User: The target is Olfactomedin-like protein 2B from Eupercaria, possibly a single domain of it.

Target sequence: VQFAVDESGLWLLYPALDTEGFHQEVILLLHLRHRDLQPIQSFRTGLRRGRYGNSFLVCGVLYAVNSMEHRYANVTYAFDTHTLTHTVPSLAFTNMHTHTSQVAYCPMDKKLYAWDNAHQMTYDLVFAY

Starting binder: SESLVSRIYRRVLDELARTPSPAKAFTLSLVMQALIGVSSPRNARRLTRIHRAMRRTLRAHAAGRLSDAGFARRIARARDRFLAVVRRIQS

In silico complex, binder last:
């Protein structure tokens, strides 16, 4: 279970198990109501637990990196909550210290923060407007 | 359904009860900041105090001025205070 924050608000990444009525090891993306933190909308992603490294949300799109240990990795999964479609992008992502345990997007400064072998890393995200 | 929603909410509370890593604590500080903007004035004041304490703790730990054990104690206290506010938000 992982919280996330982006421009659309609060989110939860919830790993669903077979005992909870979902197929195998899928990740649910839950949009949370600020007032009471209750799920207001859920999205079944194609993100399989254990198939990807770190994930993060920006502007309502879930991105996943294909490795947390490979120095030169790629964002290879994107799920757009507005269109309910996913793509396989190939955007470079560098795990400078070869063990990024978590990534967090901060919508207030539009930067991606990462914890890579106990080093706090900051990545600038450039958005086309 | 309400059954799935209730199970998810309980799982969220269980996760909040765990001692957060520095990365999870950073994410919780972002959650608090987002909630401040949409909370009642009373709850916004409570969240602001917790958020500031959490930010100070994160900065001190990142700078090496706070041990891992000291970090864990302060973050657990801030987490408990946040959980109390979350419960008050529930009507």
């Amino acid at each position: 279970v992982q919280f996330a924050v982006d421009e659309s608000g609060l989110w939860l990444l919830y790993p669903a198990l077979d005992t909870e009525g979902f197929h195998q090891e899928v990740i649910l993306l839950l949009h949370l109501r600020h007032r009471d933190l209750q799920p207001i909308q859920s999205f079944r992603t194609g993100l399989r637990r254990g198939r990807y490294g770190n994930s993060f949300l920006v502007c309502g799109v879930l991105y996943a990196v294909n490795s947390m240990e490979h120095r030169y990795a790629n964002v290879t999964y994107a799920f757009d909550t507005h269109t309910l479609t996913h793509t396989v992008p190939s955007l470079a992502f560098t795990n400078m210290h070869t063990h990024t345990s978590q990534v967090a997007y901060c919508p207030m400064d539009k930067k991606l923060y990462a914890w890579d072998n106990a080093h706090q890393m900051t990545y600038d995200l450039v958005f086309a407007y | 359904s309400e059954s799935l929603v209730s199970r998810i909410y309980r799982r969220v509370l269980d996760e909040l009860a765990r001692t957060p890593s520095p990365a999870k604590a950073f994410t919780l500080s972002l959650v608090m900041q987002a909630l401040i903007g949409v909370s009642s004035p009373r709850n916004a004041r409570r969240l602001t105090r917790i958020h500031r304490a959490m930010r100070r703790t994160l900065r001190a730990h990142a700078a090496g001025r706070l041990s891992d054990a000291g970090f864990a104690r302060r973050i657990a206290r801030a987490r408990d205070r946040f959980l109390a506010v979350v419960r008050r938000i529930q009507s």

Expert: All structures and binding effects here are model predictions, and experiments might show otherwise.

User: The first candidate has E15Q and V31P. Binder Glu15 grazes target Val1, while binder Val31, in helix 2, rests against target Phe3 and Leu10. What happens?

Expert: Predicted affinity falls, so the starting design remains the incumbent. Pro31 trades target Leu10 for Val5, and helix 1 contacts rearrange. Proline may strain helix 2, though neither mutation is tested alone.

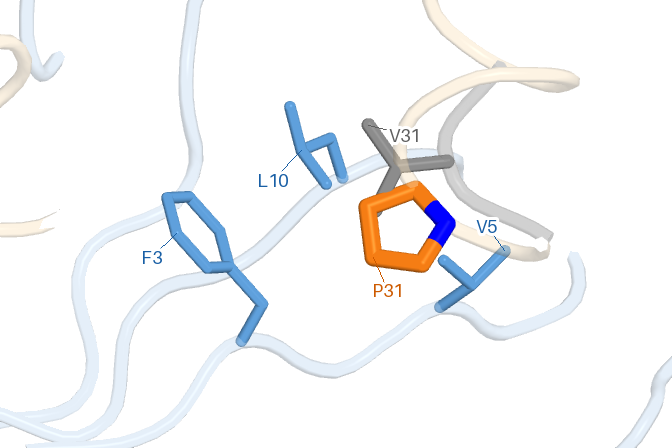
V31P beside target Phe3, Val5 and Leu10, with the old side chain gray, the new one orange and target residues blue. Throughout, dashed lines are the polar contacts of just the one model drawn; the text goes by what most predictions agree on, which may be fewer bonds.

User: What about F26L? Binder Phe26, in helix 2, lies against target Ala104, Tyr113 and Trp115.

Expert: Predicted binding is greatly reduced, and Phe26 stays. The binder cannot be placed reliably, so there are no new contacts to interpret. Perhaps the shorter, branched leucine fits this patch poorly.

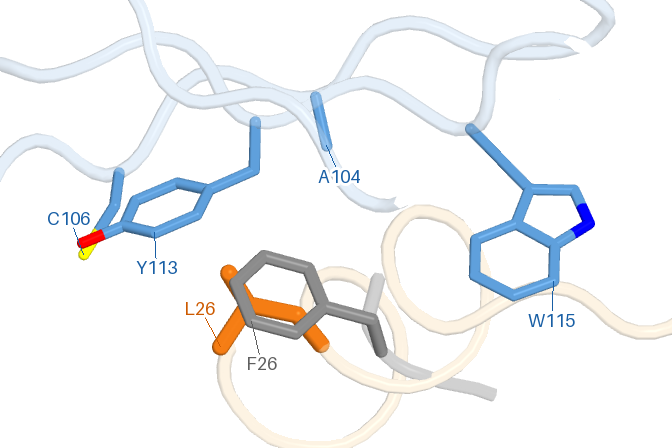
F26L with target Ala104, Cys106, Tyr113 and Trp115.

User: And A34Y? Binder Ala34, further along helix 2, only brushes target Val5, Leu10 and His34.

Expert: The modelled interface improves, making this the incumbent. Tyr34 settles against those target residues and Gly9, probably filling space that alanine leaves empty.

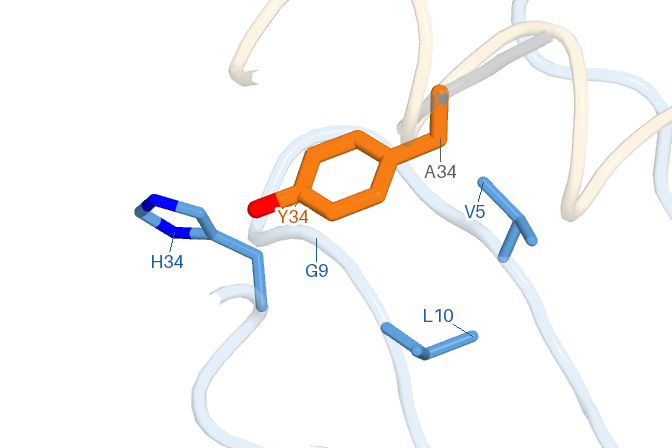
A34Y among target Val5, Gly9, Leu10 and His34.

User: Next come Y9F, A23V and T27Q. Binder Tyr9 skims target Asp36 and Gln38. In helix 2, Ala23 contacts target Gln102 and Trp115, while Thr27 touches target Phe3 and hydrogen-bonds to Gln102.

Expert: Predicted affinity rises, and all three are kept. The pose shifts, with Phe9 meeting target Phe3 and Val23 adding target Val103. Gln27 hydrogen-bonds to the target's Phe3 backbone and Gln102, and touches Ala104. Its longer amide may bridge these strands, but the gain belongs to the whole set.

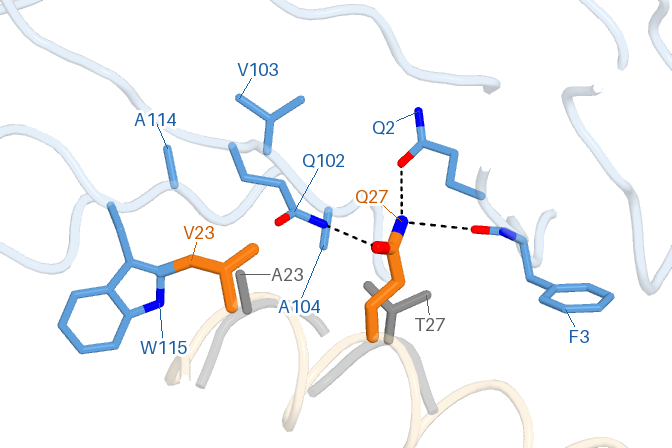
T27Q and A23V near target Phe3, Gln102, Ala104 and Trp115.

User: How do I8G and V38T fare? Binder Ile8, in helix 1, contacts target Val1, Phe3, Leu12 and Tyr14. Binder Val38 touches target His34.

Expert: This candidate is superior by the score and becomes the incumbent. Gly8 hardly reaches the target, while Thr38 stays against target His34. Removing bulk may let the helices settle differently, as binder Arg11 gains target Val1 and binder Leu35 gains target Leu37.

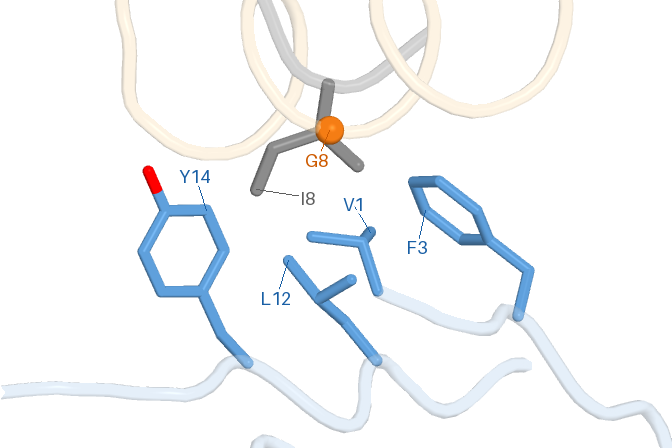
I8G opposite target Val1, Phe3, Leu12 and Tyr14.

User: What of L4W and Q27F? Binder Leu4 touches target Tyr14, and binder Gln27 contacts target Ala104 and bonds to the Phe3 backbone.

Expert: The pair is predicted to be damaging and is dropped. Trp4 keeps target Tyr14 and Phe27 keeps target Ala104, but the backbone hydrogen bond disappears, a plausible cost of replacing an amide with a nonpolar ring.

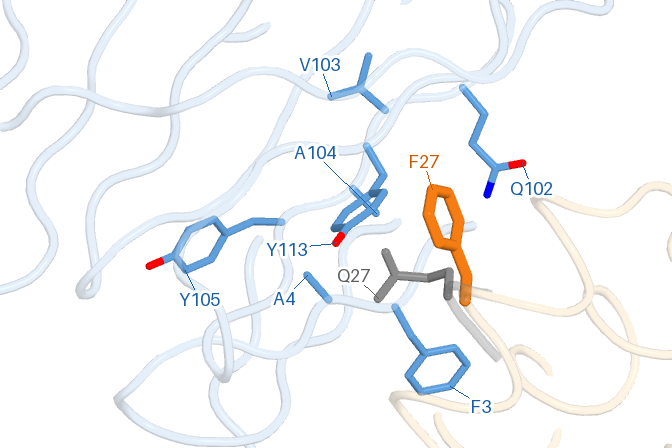
Q27F with target Phe3, Gln102 and Ala104.

User: And V5F with V23L? Binder Val5 meets target Leu32, while binder Val23 sits against target Gln102, Val103, Ala114 and Trp115.

Expert: Predicted affinity falls sharply, so the incumbent stands. Phe5 adds target Leu37 and Pro39, while Leu23 exchanges target Val103 and Ala114 for Ala104. Larger side chains may disturb a snug fit, although the contacts do not explain so large a drop.

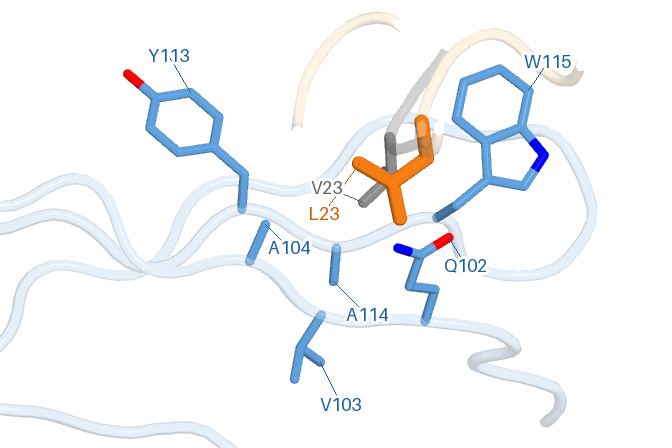
V23L beside target Gln102, Val103, Ala104, Ala114 and Trp115.

User: Consider F26M and A78I. Binder Phe26 now contacts target Ala104, Cys106 and Tyr113. Binder Ala78, in helix 4, has no stable target contact.

Expert: Predicted binding is improved, and both join the incumbent. Met26 keeps the same partners, Ile78 stays off the interface, and binder Ser21 gains target Trp115. Flexible, unbranched methionine may fit where leucine does not, though Ile78 could contribute through the binder's fold.

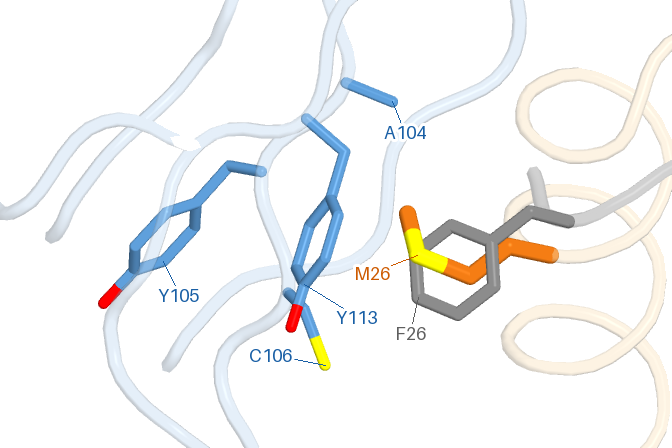
F26M against target Ala104, Cys106 and Tyr113.

User: What about Q27N and V31F? Binder Gln27 touches target Phe3 and Ala104, bonding to the Phe3 backbone and Gln102. Binder Val31 contacts target Leu10.

Expert: The modelled interface deteriorates, and neither is kept. Asn27 retains the backbone bond but loses target Gln102, perhaps being too short to span both. Phe31 adds target Phe3 and Val5, yet may crowd binder Tyr34, which loses target Val5.

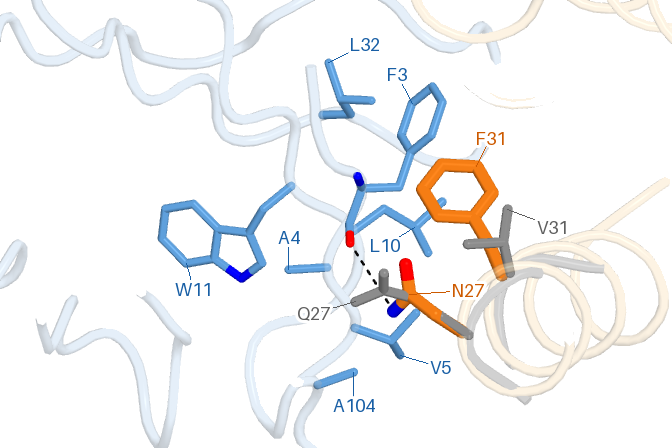
Q27N and V31F near target Phe3, Val5, Leu10 and Ala104.

User: And R11I with V12L, in helix 1? Binder Arg11 touches target Val1 near the likewise positive target Arg49. Binder Val12 meets target Phe3.

Expert: Predicted binding is essentially unchanged, leaving the incumbent in place. Ile11 only grazes target Val1, and Leu12 keeps target Phe3. Relief of charge repulsion might offset the lost packing.

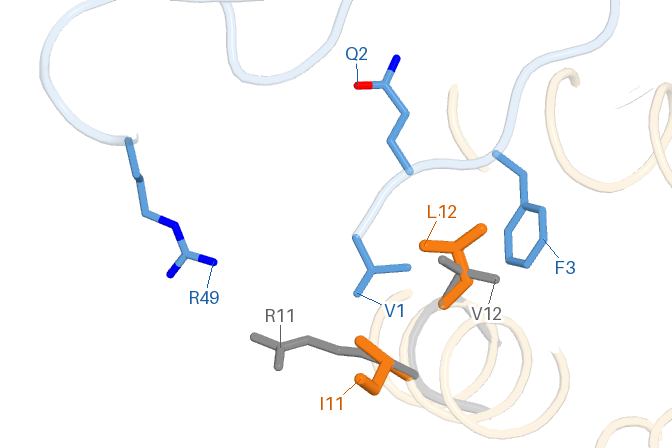
V12L and R11I with target Val1, Phe3 and Arg49.

User: Next are L30Q, V31A and Y34K. Binder Leu30 contacts target Val5, Cys106 and Pro107, binder Val31 meets target Leu10, and binder Tyr34 covers target Val5, Gly9, Leu10 and His34.

Expert: Far inferior by the score, this candidate is discarded. Gln30 retains only target Val5, Ala31 switches to target Phe3, and Lys34 loses target Gly9 and Leu10. Polar side chains probably suit this largely nonpolar surface poorly.

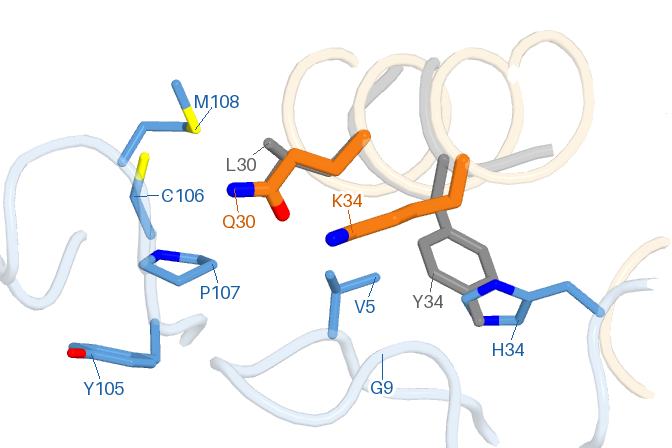
Y34K and L30Q beside target Val5, His34, Cys106 and Pro107.

User: How about G8A and Q90E? Binder Gly8 brushes target Val1 and Phe3, and binder Gln90, in helix 4, touches target Leu37.

Expert: They are predicted to be tolerated, without displacing the incumbent. Ala8 reaches target Phe3 and Leu12, and Glu90 keeps target Leu37. There seems to be room for a methyl group at position 8.

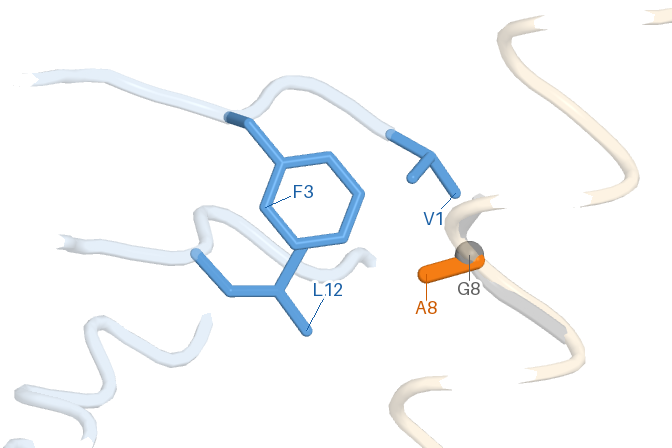
G8A facing target Val1, Phe3 and Leu12.

User: And L4F with F9L? Binder Leu4 lies against target Leu12 and Tyr14, and binder Phe9 against target Phe3.

Expert: Predicted affinity holds about level, so neither is adopted. Phe4 meets target Tyr14, Leu28 and Leu30, while Leu9 keeps target Phe3. These positions apparently accept different hydrophobic shapes.

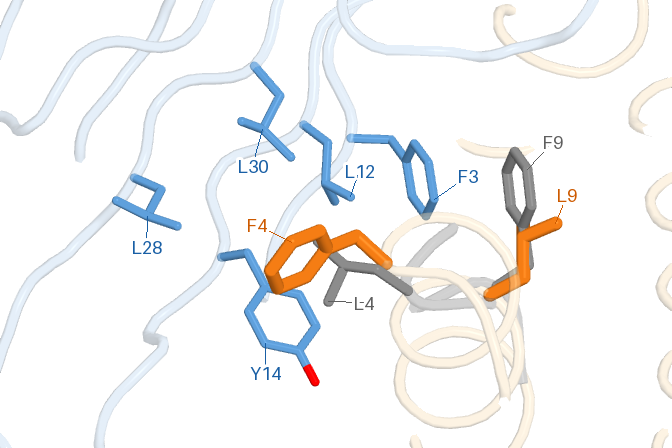
L4F and F9L with target Phe3, Leu12, Tyr14, Leu28 and Leu30.

User: What do K24R and Q90F do? The backbone of binder Lys24 hydrogen-bonds to target Gln102, and binder Gln90 contacts target Leu37.

Expert: The modelled interface deteriorates severely, and the incumbent stays. Arg24 touches target Gln102 without that bond, Phe90 keeps target Leu37, and binder Met26 loses target Ala104. Either mutation might unseat the start of helix 2.

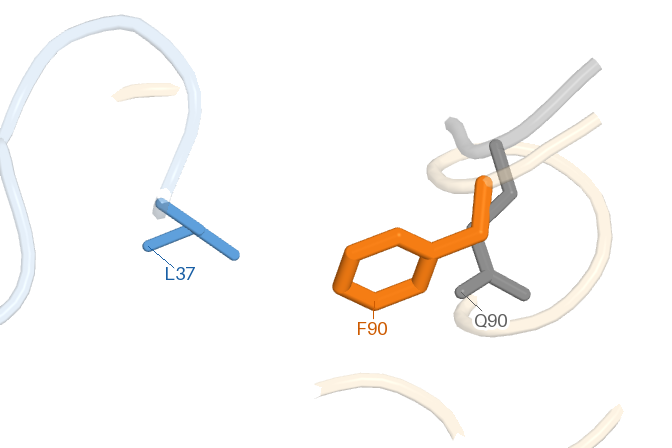
Q90F beside target Leu37, with the old binder laid onto the new pose.

User: Consider F9M, L30T and Y34R. Binder Phe9 touches target Phe3, binder Leu30 meets target Val5, Cys106 and Pro107, and binder Tyr34 covers target Val5, Gly9, Leu10 and His34.

Expert: The set is predicted to be highly damaging and is dropped. Met9 keeps target Phe3, but Thr30 loses target Cys106 and Arg34 merely skims target Asp6 through Gly9. Lost hydrophobic packing at positions 30 and 34 is again the likely cause.

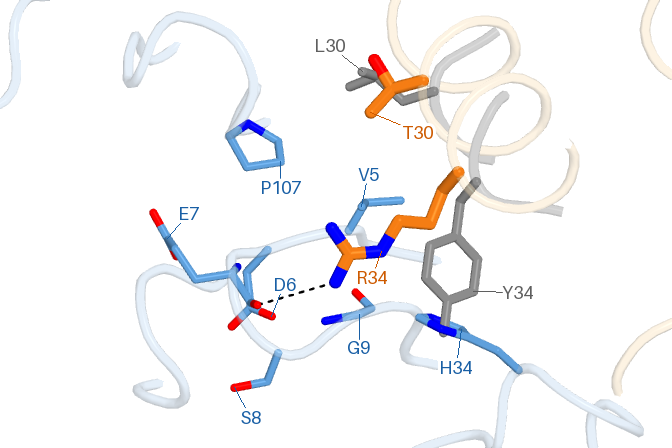
Y34R and L30T near target Val5, Asp6 through Gly9, His34 and Pro107.

User: What about the reversion T38V? Binder Thr38 rests on target His34 and hydrogen-bonds to it through its own backbone.

Expert: Predicted binding is about unchanged, and Thr38 stays. Val38 keeps the contact without the bond, suggesting that the gain from I8G with V38T owes more to I8G.

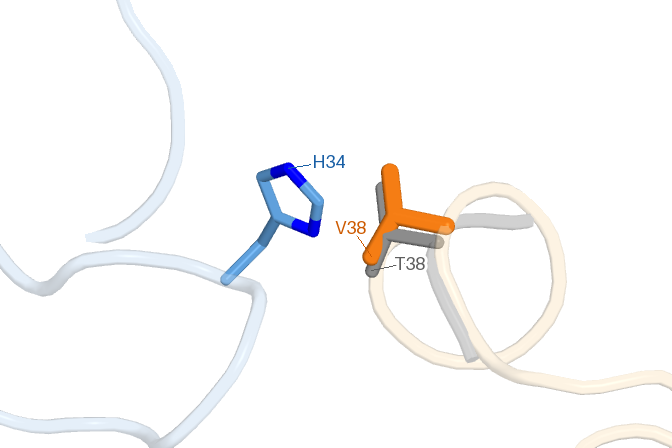
T38V next to target His34.

User: And T38H, replacing that same threonine against target His34?

Expert: It is predicted to be tolerated but is not adopted. His38 preserves both the packing and the backbone bond, so side-chain identity seems to matter little here.

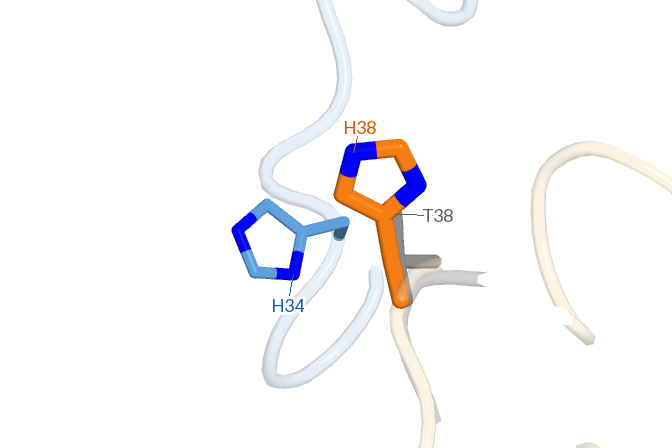
T38H alongside target His34.

User: Which design is best overall, and what does this target want?

Expert: The incumbent carrying I8G, Y9F, A23V, F26M, T27Q, A34Y, V38T and A78I is far superior to the start by the score, and its interface is confidently predicted.

Final sequence: SESLVSRGFRRVLDELARTPSPVKAMQLSLVMQYLIGTSSPRNARRLTRIHRAMRRTLRAHAAGRLSDAGFARRIARIRDRFLAVVRRIQS

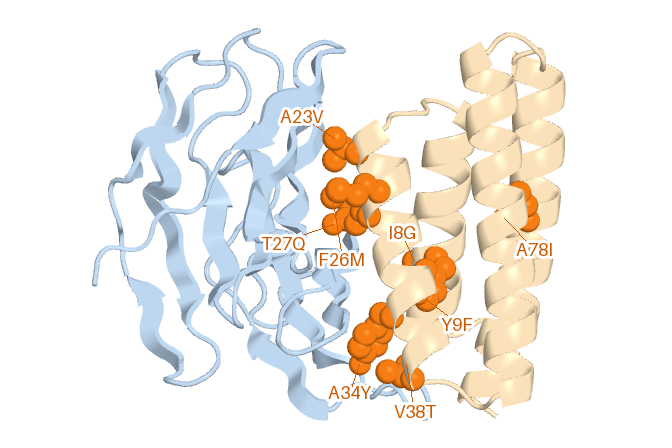
The final complex, with the target pale blue, the binder pale orange and side chains that differ from the start as orange spheres.

The predictions favor an interface carried by binder helix 2. Tyrosine at 34, covering target Val5, Gly9, Leu10 and His34, has the clearest individual support. Combined mutations point to compact valine at 23 against target Trp115, methionine or phenylalanine at 26 against target Tyr113, and glutamine at 27 bridging the target's Phe3 backbone and Gln102. They also support keeping binder Leu30, Val31 and the Lys24 backbone bond. In helix 1, they favor glycine or alanine at 8 and accept varied hydrophobic residues at 4, 9 and 12. Position 38 is permissive.

They disfavor leucine at binder position 26. With less certainty, since these mutations come in groups, they also disfavor leucine at 23, asparagine or phenylalanine at 27, polar residues at 30, proline or phenylalanine at 31, and positive charges at 34.